Q: Which surface does this 72-residue minibinder cover on its target, a bacterial DinB-like domain-containing protein?

Target: MDHRAIIKRIEQFGSTLVCVVSGLSDDEVRWKPPSGAWSILEIVCHLVDEEIRDFRLRLFQTLRDPAQPWPLNDPEAWAREGRYNERQLGDMVRAFVKEREESVRLLRALDKVDWNTAYIHPKVGPVRAGELLASWAAHDALHLRQIAKRLFELTGRDAPEYSLAYAGEWKA

Starting binder: MSEEDRAKIAELVEEFVRAWRAYAAGPLDSPDGHLSFDQFYIRYVDAYQAENPDVNIPYPEVYRMARERDAQ

Modelled complex:
């Protein structure tokens, strides 16, 4: 596994997120499509909680003591109980950047890691530290795609008298 | 594992993979976000277990079977 390249992608995403969302108004970041899917603000809040409570926590716990059970995760409960769409984008972007910088510092401080170190999950079986690191970078990309879809939809909302068909259709 | 349980597990694996493939091909825009394979697996098999309380489901083994089947 090219863990240095993956860590560099994880680091780069901090700047990517700032660039993509920082120019948006409160109305734009809180807008939810008719489907009820997350707003851009809710996606950013989710990224903060996943950093602290999932990827960083589980990766470093697995490397330190792979026999220690993982904390239970409930991202849907976090979003609901955390009232994500009532938060401030600026605060959440700053929180993400701060937490990502700490995550990268910790990842780069690792020496002679056995990426095959595995937690035995009671329902899915072994999950290796290498899979947690790779999934961490993949998770950023999946949510960047989700943010891009919200931006595409916002243009449709803000130009209701004009078709977007000249650009094509959004496809999954 | 009993032969009856083995047959139920084989059917569960086939049904799960069909459900997963249909879900994964759908829009990424559901109200709950887009579940990973692992998240979808846990929810699907938990729901099956609730409806079939007497079936012994070896979750990690069924997970491995589901991953192998989905790769086909």
């Amino acid at each position: 596994m090219d863990h240095r390249a993956i860590i560099k992608r994880i680091e780069q995403f901090g700047s990517t997120l700032v660039c993509v969302v920082s120019g948006l108004s409160d109305d734009e970041v809180r807008w939810k499509p008719p489907s009820g899917a997350w707003s851009i603000l809710e996606i950013v809040c989710h990224l903060v909680d996943e950093e602290i409570r999932d990827f960083r926590l589980r990766l470093f716990q697995t490397l330190r003591d792979p026999a220690q059970p993982w904390p239970l995760n409930d991202p849907e409960a976090w979003a609901r109980e955390g009232r994500y769409n009532e938060r401030q984008l600026g605060d959440m972007v700053r929180a993400f950047v701060k937490e990502r910088e700490e995550s990268v510092r910790l990842l780069r401080a690792l020496d002679k890691v056995d990426w095959n170190t595995a937690y035995i999950h009671p329902k899915v079986g072994p999950v290796r530290a290498g899979e947690l690191l790779a999934s961490w970078a993949a998770h950023d990309a999946l949510h960047l795609r989700q943010i891009a879809k919200r931006l595409f939809e916002l243009t449709g909302r803000d130009a209701p008298e004009y078709s977007l068909a000249y650009a094509g259709e959004w496809k999954a | 594992m009993s032969e009856e349980d083995r047959a139920k597990i084989a059917e569960l694996v086939e049904e799960f993979v069909r459900a997963w493939r249909a879900y994964a091909a759908g829009p990424l825009d559901s109200p709950d976000g887009h579940l990973s394979f692992d998240q979808f697996y846990i929810r699907y098999v938990d729901a099956y277990q609730a409806e079939n309380p007497d079936v012994n489901i070896p979750y990690p083994e069924v997970y491995r079977m589901a991953r192998e089947r989905d790769a086909q």

A: It covers the target's P122 to G125 stretch, a helix bearing R145, K149 and E153, and E76 on another helix. All structures and binding effects discussed here are computed, not measured.

Q: The first round pairs I42K with Y59R. Binder I42 rests against target K123 and V124, and binder Y59 against K123. Would I regret ordering this?

A: Probably; predicted binding gets far worse, and the starting design remains the baseline. No reliable pose emerges. Two new positive charges may repel target K123, though neither substitution can be blamed alone.

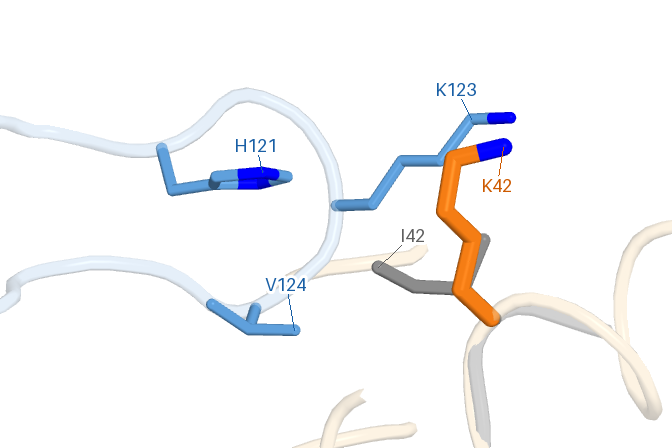
I42K laid onto the earlier pose near target H121, K123 and V124, with the old side chain gray, the new one orange and target residues blue. Each close-up shows one of several predicted models, with close polar atoms joined by dashes; the description keeps to bonds found in a majority of the models.

Q: Binder D38, in helix 2, touches target V124. Does D38F affect binding?

A: It doesn't appear to in the prediction, so D38 stays. The ring reaches target H121 as well as V124, but the added contact brings no clear benefit.

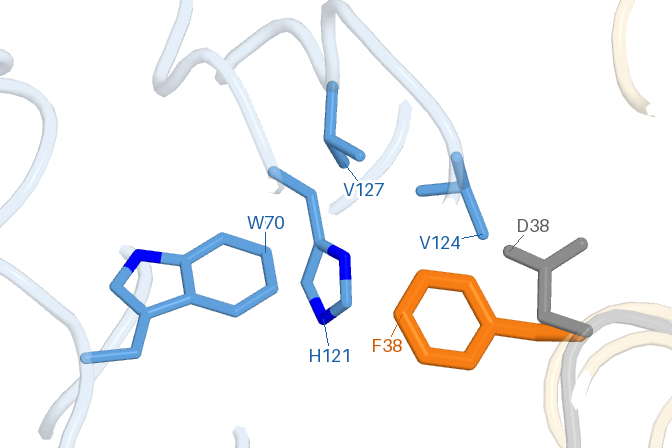
D38F with target W70, H121, V124 and V127.

Q: Next, D38G alters that same position while D46E lengthens the binder's salt-bridge partner for target K123. Is this variant a weaker or stronger partner?

A: Weaker, by prediction, so both are dropped. E46 keeps the bridge, while G38 only grazes target V124. Glycine may cost packing and loosen helix 2, but the two effects aren't separated.

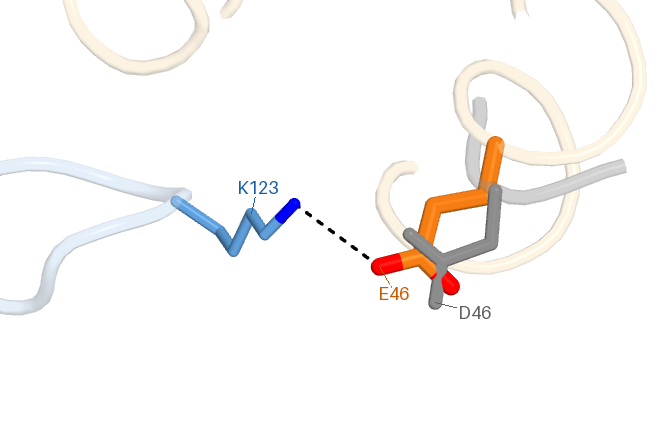
D46E beside target K123.

Q: Binder Y63, in helix 3, lies against target V124. What would you anticipate from Y63P?

A: A steep decline in predicted binding, so Y63 stays. The binder has no dependable placement. Proline lacks the backbone hydrogen that a helix needs, so it probably distorts helix 3.

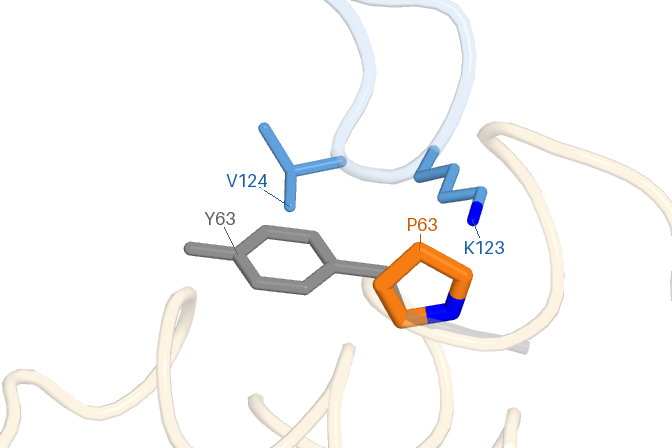
Y63P laid onto the earlier pose near target K123 and V124.

Q: Binder P27, in helix 1, just brushes target A172. Does P27W leave the target bound more firmly?

A: Yes, more firmly as modelled, and it becomes the baseline. W27 settles against target L142, H143 and Q146. Its neighbour L28 gains contact with target Q146 and W170, plus a backbone hydrogen bond to R150. The ring may help by covering this patch, or removing proline may let the backbone fit better.

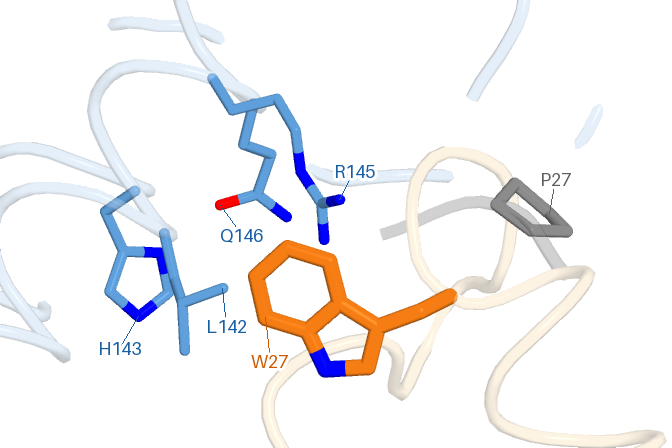
P27W near target L142, H143, R145 and Q146, with the old binder laid onto the new pose.

Q: Binder L28 now touches target R145, Q146, W170 and A172, besides that backbone bond. Briefly, how does L28V change binding?

A: It leaves predicted binding as is, and isn't adopted. Valine loses target W170 and A172, picks up K149 and keeps the rest, suggesting that leucine's longer reach is dispensable.

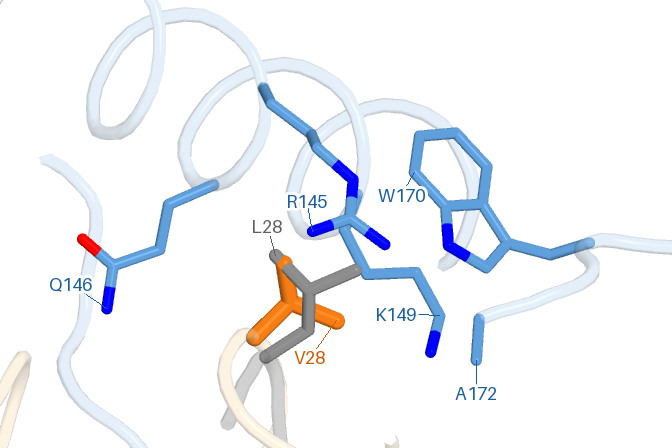
L28V with target R145, Q146, K149, W170 and A172.

Q: Binder Y41, in helix 2, leans on target K123. Is Y41Q a substitution I'd regret?

A: Probably; computed binding worsens, so Y41 stays. Glutamine makes no lasting target contact. The ring's contact with K123 also vanishes harmlessly with L28V, so tyrosine may matter more for supporting the binder's own structure.

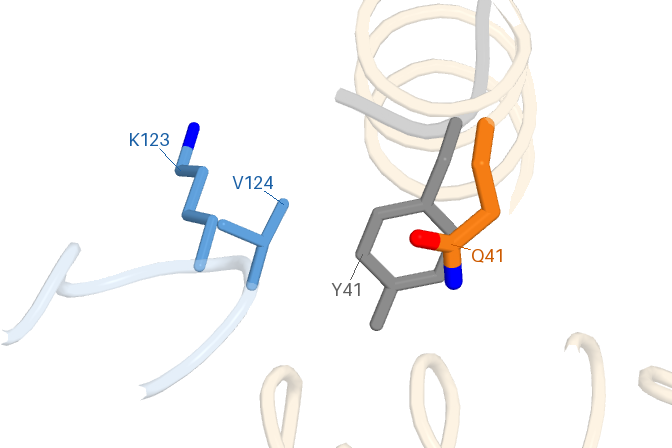
Y41Q near target K123 and V124.

Q: Binder W27 covers target L142, H143 and Q146. Tell me whether W27F affects binding.

A: Not noticeably in the prediction, and the baseline keeps W27. Phenylalanine only skims target L142, so tryptophan's broad contact can't fully explain the earlier gain. Having either ring, or simply losing proline, may suffice.

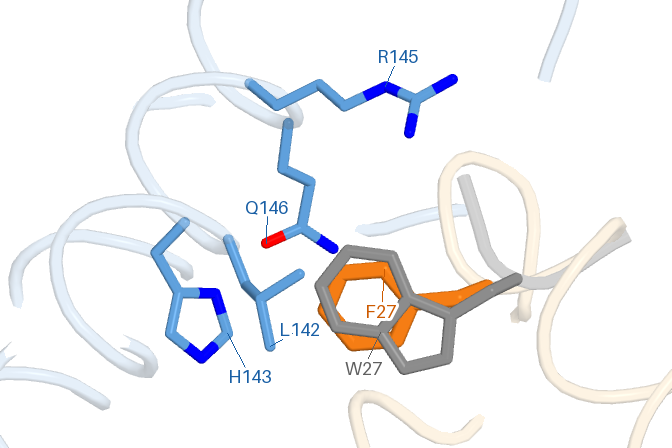
W27F with target L142, H143, R145 and Q146.

Q: This round combines L28D and P60I. Binder L28 touches target R145, Q146, W170 and A172, and binder P60, in helix 3, touches target G125. Weaker or stronger?

A: Stronger, the prediction suggests, and both join the baseline. D28 forms a salt bridge with target R145, touches K149 and keeps the backbone bond to R150. Binder I60 spreads across target P122, K123, V124 and G125. An acid suits the basic helix, and a branched nonpolar side chain suits the other stretch, so either or both could be responsible.

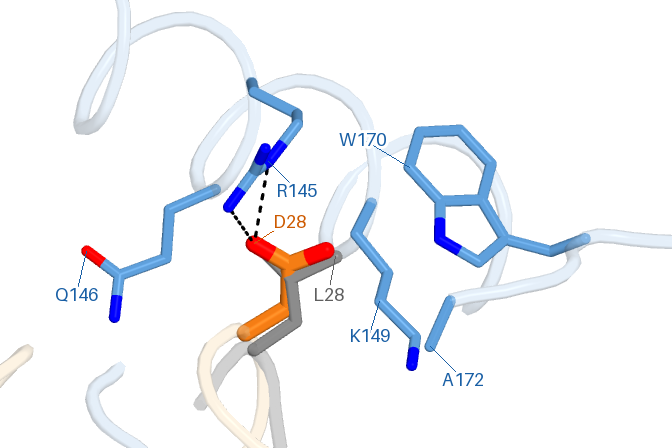
L28D with target R145, Q146, K149, W170 and A172.

Q: Binder D28 pairs with target R145, while binder D29 bridges to target K149 and R150, close to the like-charged E153. What would you expect from D28L with D29S?

A: A large decline in computed binding, so both aspartates stay. No trustworthy pose is found. Leucine was tolerated at 28 while D29 was present, so the likely problem is leaving the basic patch with neither acid.

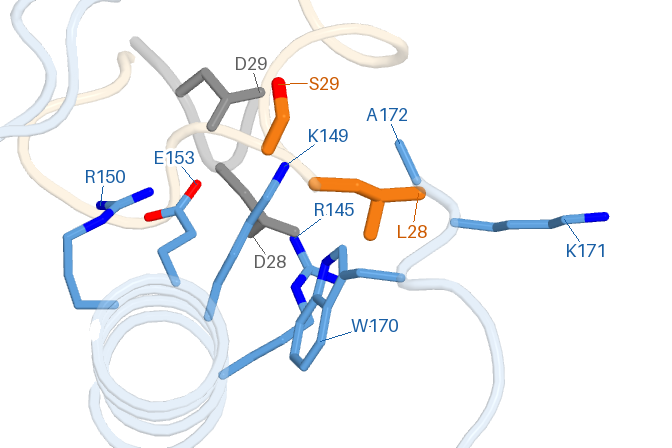
D28L and D29S laid onto the earlier pose near target R145, K149, R150 and E153.

Q: Back to binder Y63, against target V124. Does Y63F hold the target more firmly than the baseline does?

A: No, about as firmly in the model, so it isn't kept. Phenylalanine still meets target V124, which suggests the hydroxyl adds little.

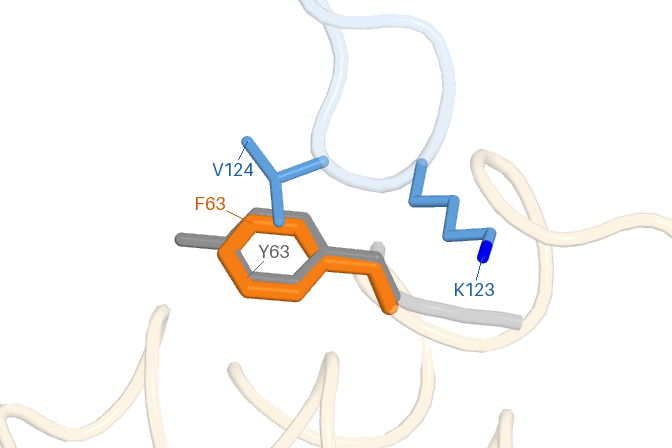
Y63F beside target K123 and V124.

Q: What does Y63Q do at that same contact?

A: It leaves expected binding about level, and Y63 stays. Glutamine also lies against target V124, presumably through its methylene groups, so a ring seems optional.

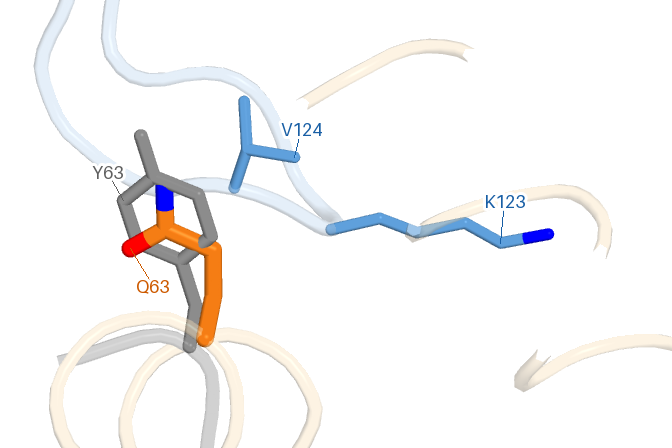
Y63Q beside target K123 and V124.

Q: Binder P58 sits in a loop with no persistent target contact. Would I regret ordering P58E?

A: No, it improves predicted binding and enters the baseline. E58 has no persistent contact either. Elsewhere, binder H34 gains a hydrogen bond to target E76, while binder Y41 and I42 lose touch with target V124 and H121, respectively. The contacts don't clearly explain the gain; altered loop geometry or overall charge might.

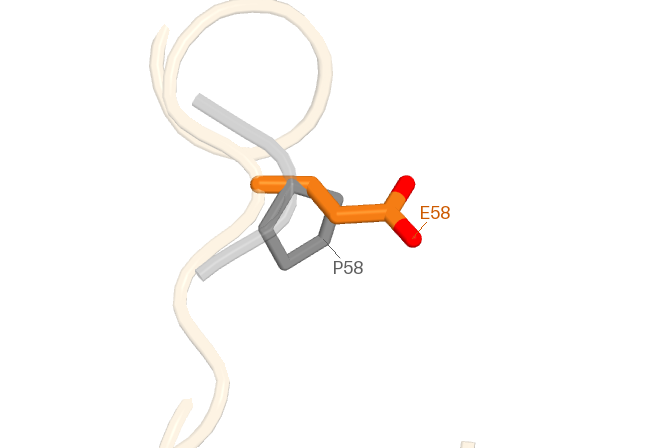
P58E, with no target residue close enough to be drawn.

Q: Y63D puts an acid where the binder's tyrosine meets target V124. Does that affect binding?

A: It seems to: modelled binding weakens greatly, and Y63 stays. Aspartate still touches target V124, so the contacts don't account for it. Since phenylalanine and glutamine are tolerated, the cost may come from placing a charge against a nonpolar side chain, or from aspartate's poor fit in helices.

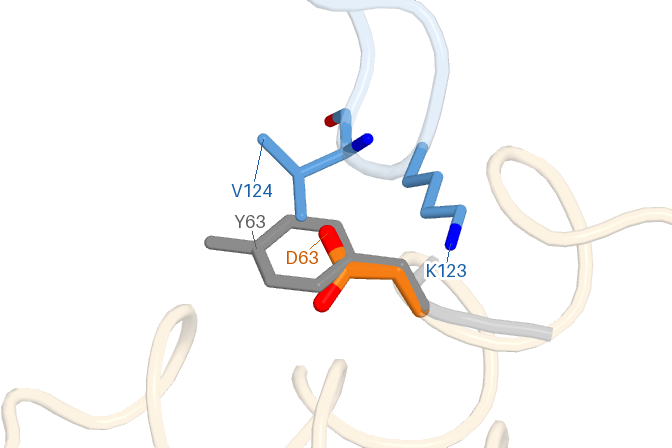
Y63D beside target K123 and V124.

Q: Now D29S with I60Y. Binder D29 bridges to target K149 and R150 and has a backbone hydrogen bond to S35; binder I60 touches target P122, K123 and G125. Is this a weaker or stronger partner?

A: Weaker, as computed, so neither is kept. S29 retains the bond to target S35 but trades its salt bridges for a hydrogen bond to K149. Y60 lies along target V124, G125 and P126 and bonds backbone to backbone with K123. Lost charge pairing is a plausible cause, though the bulkier tyrosine could contribute.

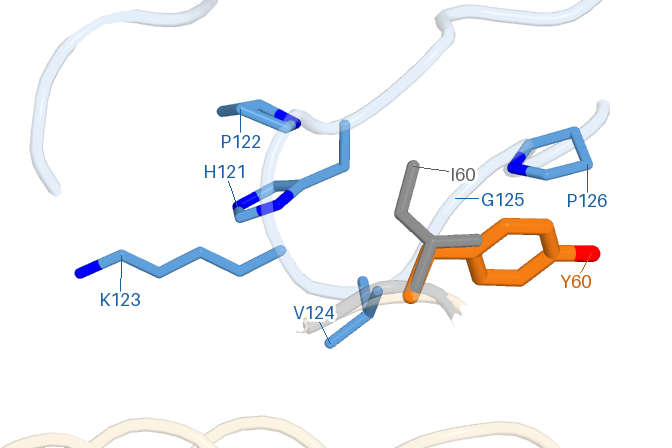
I60Y along target H121 to P126.

Q: Binder A25, in helix 1, hardly reaches target A172, and binder D29 has those same salt bridges. What do you anticipate from A25N with D29Q?

A: A sharp decline in predicted binding, leaving the baseline unchanged. N25 only grazes target R145 and A172. Q29 hydrogen-bonds to target S35 and E153 and touches K149, but forms no salt bridge. Binder G33 and H34 also lose their hydrogen bonds to target Q146 and E76. Losing the acid is again a suspect, but asparagine may also unsettle helix 1.

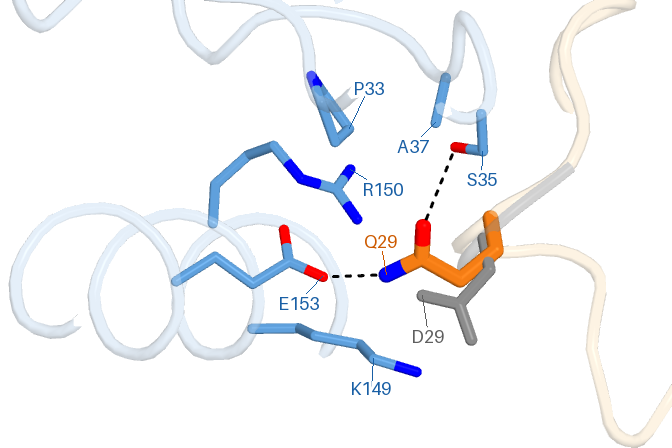
D29Q with target S35, K149, R150 and E153.

Q: Binder R43, in helix 2, forms a salt bridge with target E76. Does R43N leave the target bound more firmly?

A: No, just about as firmly by prediction, so R43 stays. Asparagine has no stable target contact, and binder H34 loses its hydrogen bond to target E76 too. These interactions seem to add little, perhaps because water competes for them.

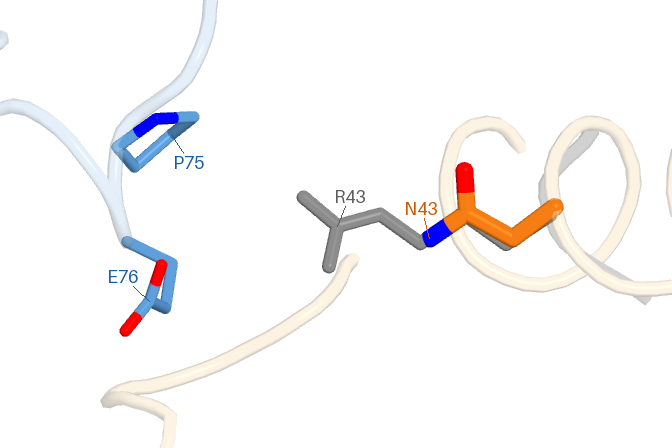
R43N near target P75 and E76.

Q: Which design comes out best overall?

A: The one carrying P27W, L28D, P58E and P60I. It is predicted to bind far better than the start, with a confidently modelled interface.

Final binder: MSEEDRAKIAELVEEFVRAWRAYAAGWDDSPDGHLSFDQFYIRYVDAYQAENPDVNIEYIEVYRMARERDAQ

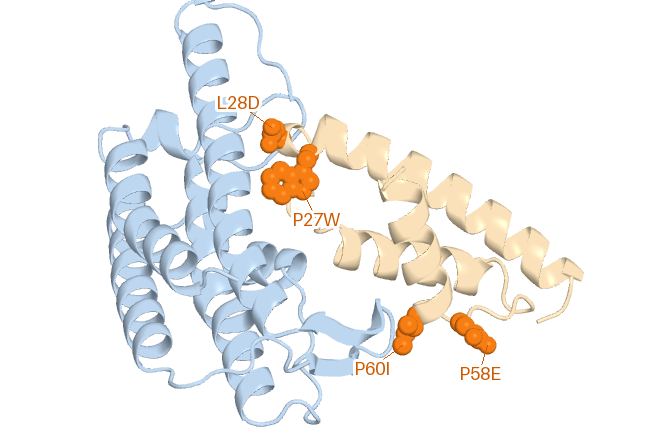
The final complex, with the target pale blue, the binder pale orange and side chains that differ from the start as orange spheres.

Q: What does this target want from a binder?

A: The predictions favor acids at binder positions 28 and 29, facing target R145, K149 and R150, beside tryptophan or phenylalanine at 27 near target L142. Around the target's P122 to G125 stretch, they favor nonpolar and aromatic side chains: binder Y41, I42, Y59 and I60. The preferences at 28, 29, 42, 59 and 60 rest on paired substitutions, so each is less certain. Glutamate is preferred to proline at binder position 58, although it makes no steady contact.

There is room for phenylalanine at 38, asparagine at 43, and phenylalanine or glutamine at 63. The predictions argue against proline or aspartate at 63, glutamine at 41, G38 combined with E46, positive charges at 42 and 59 together, and removing both acids opposite the target's basic helix.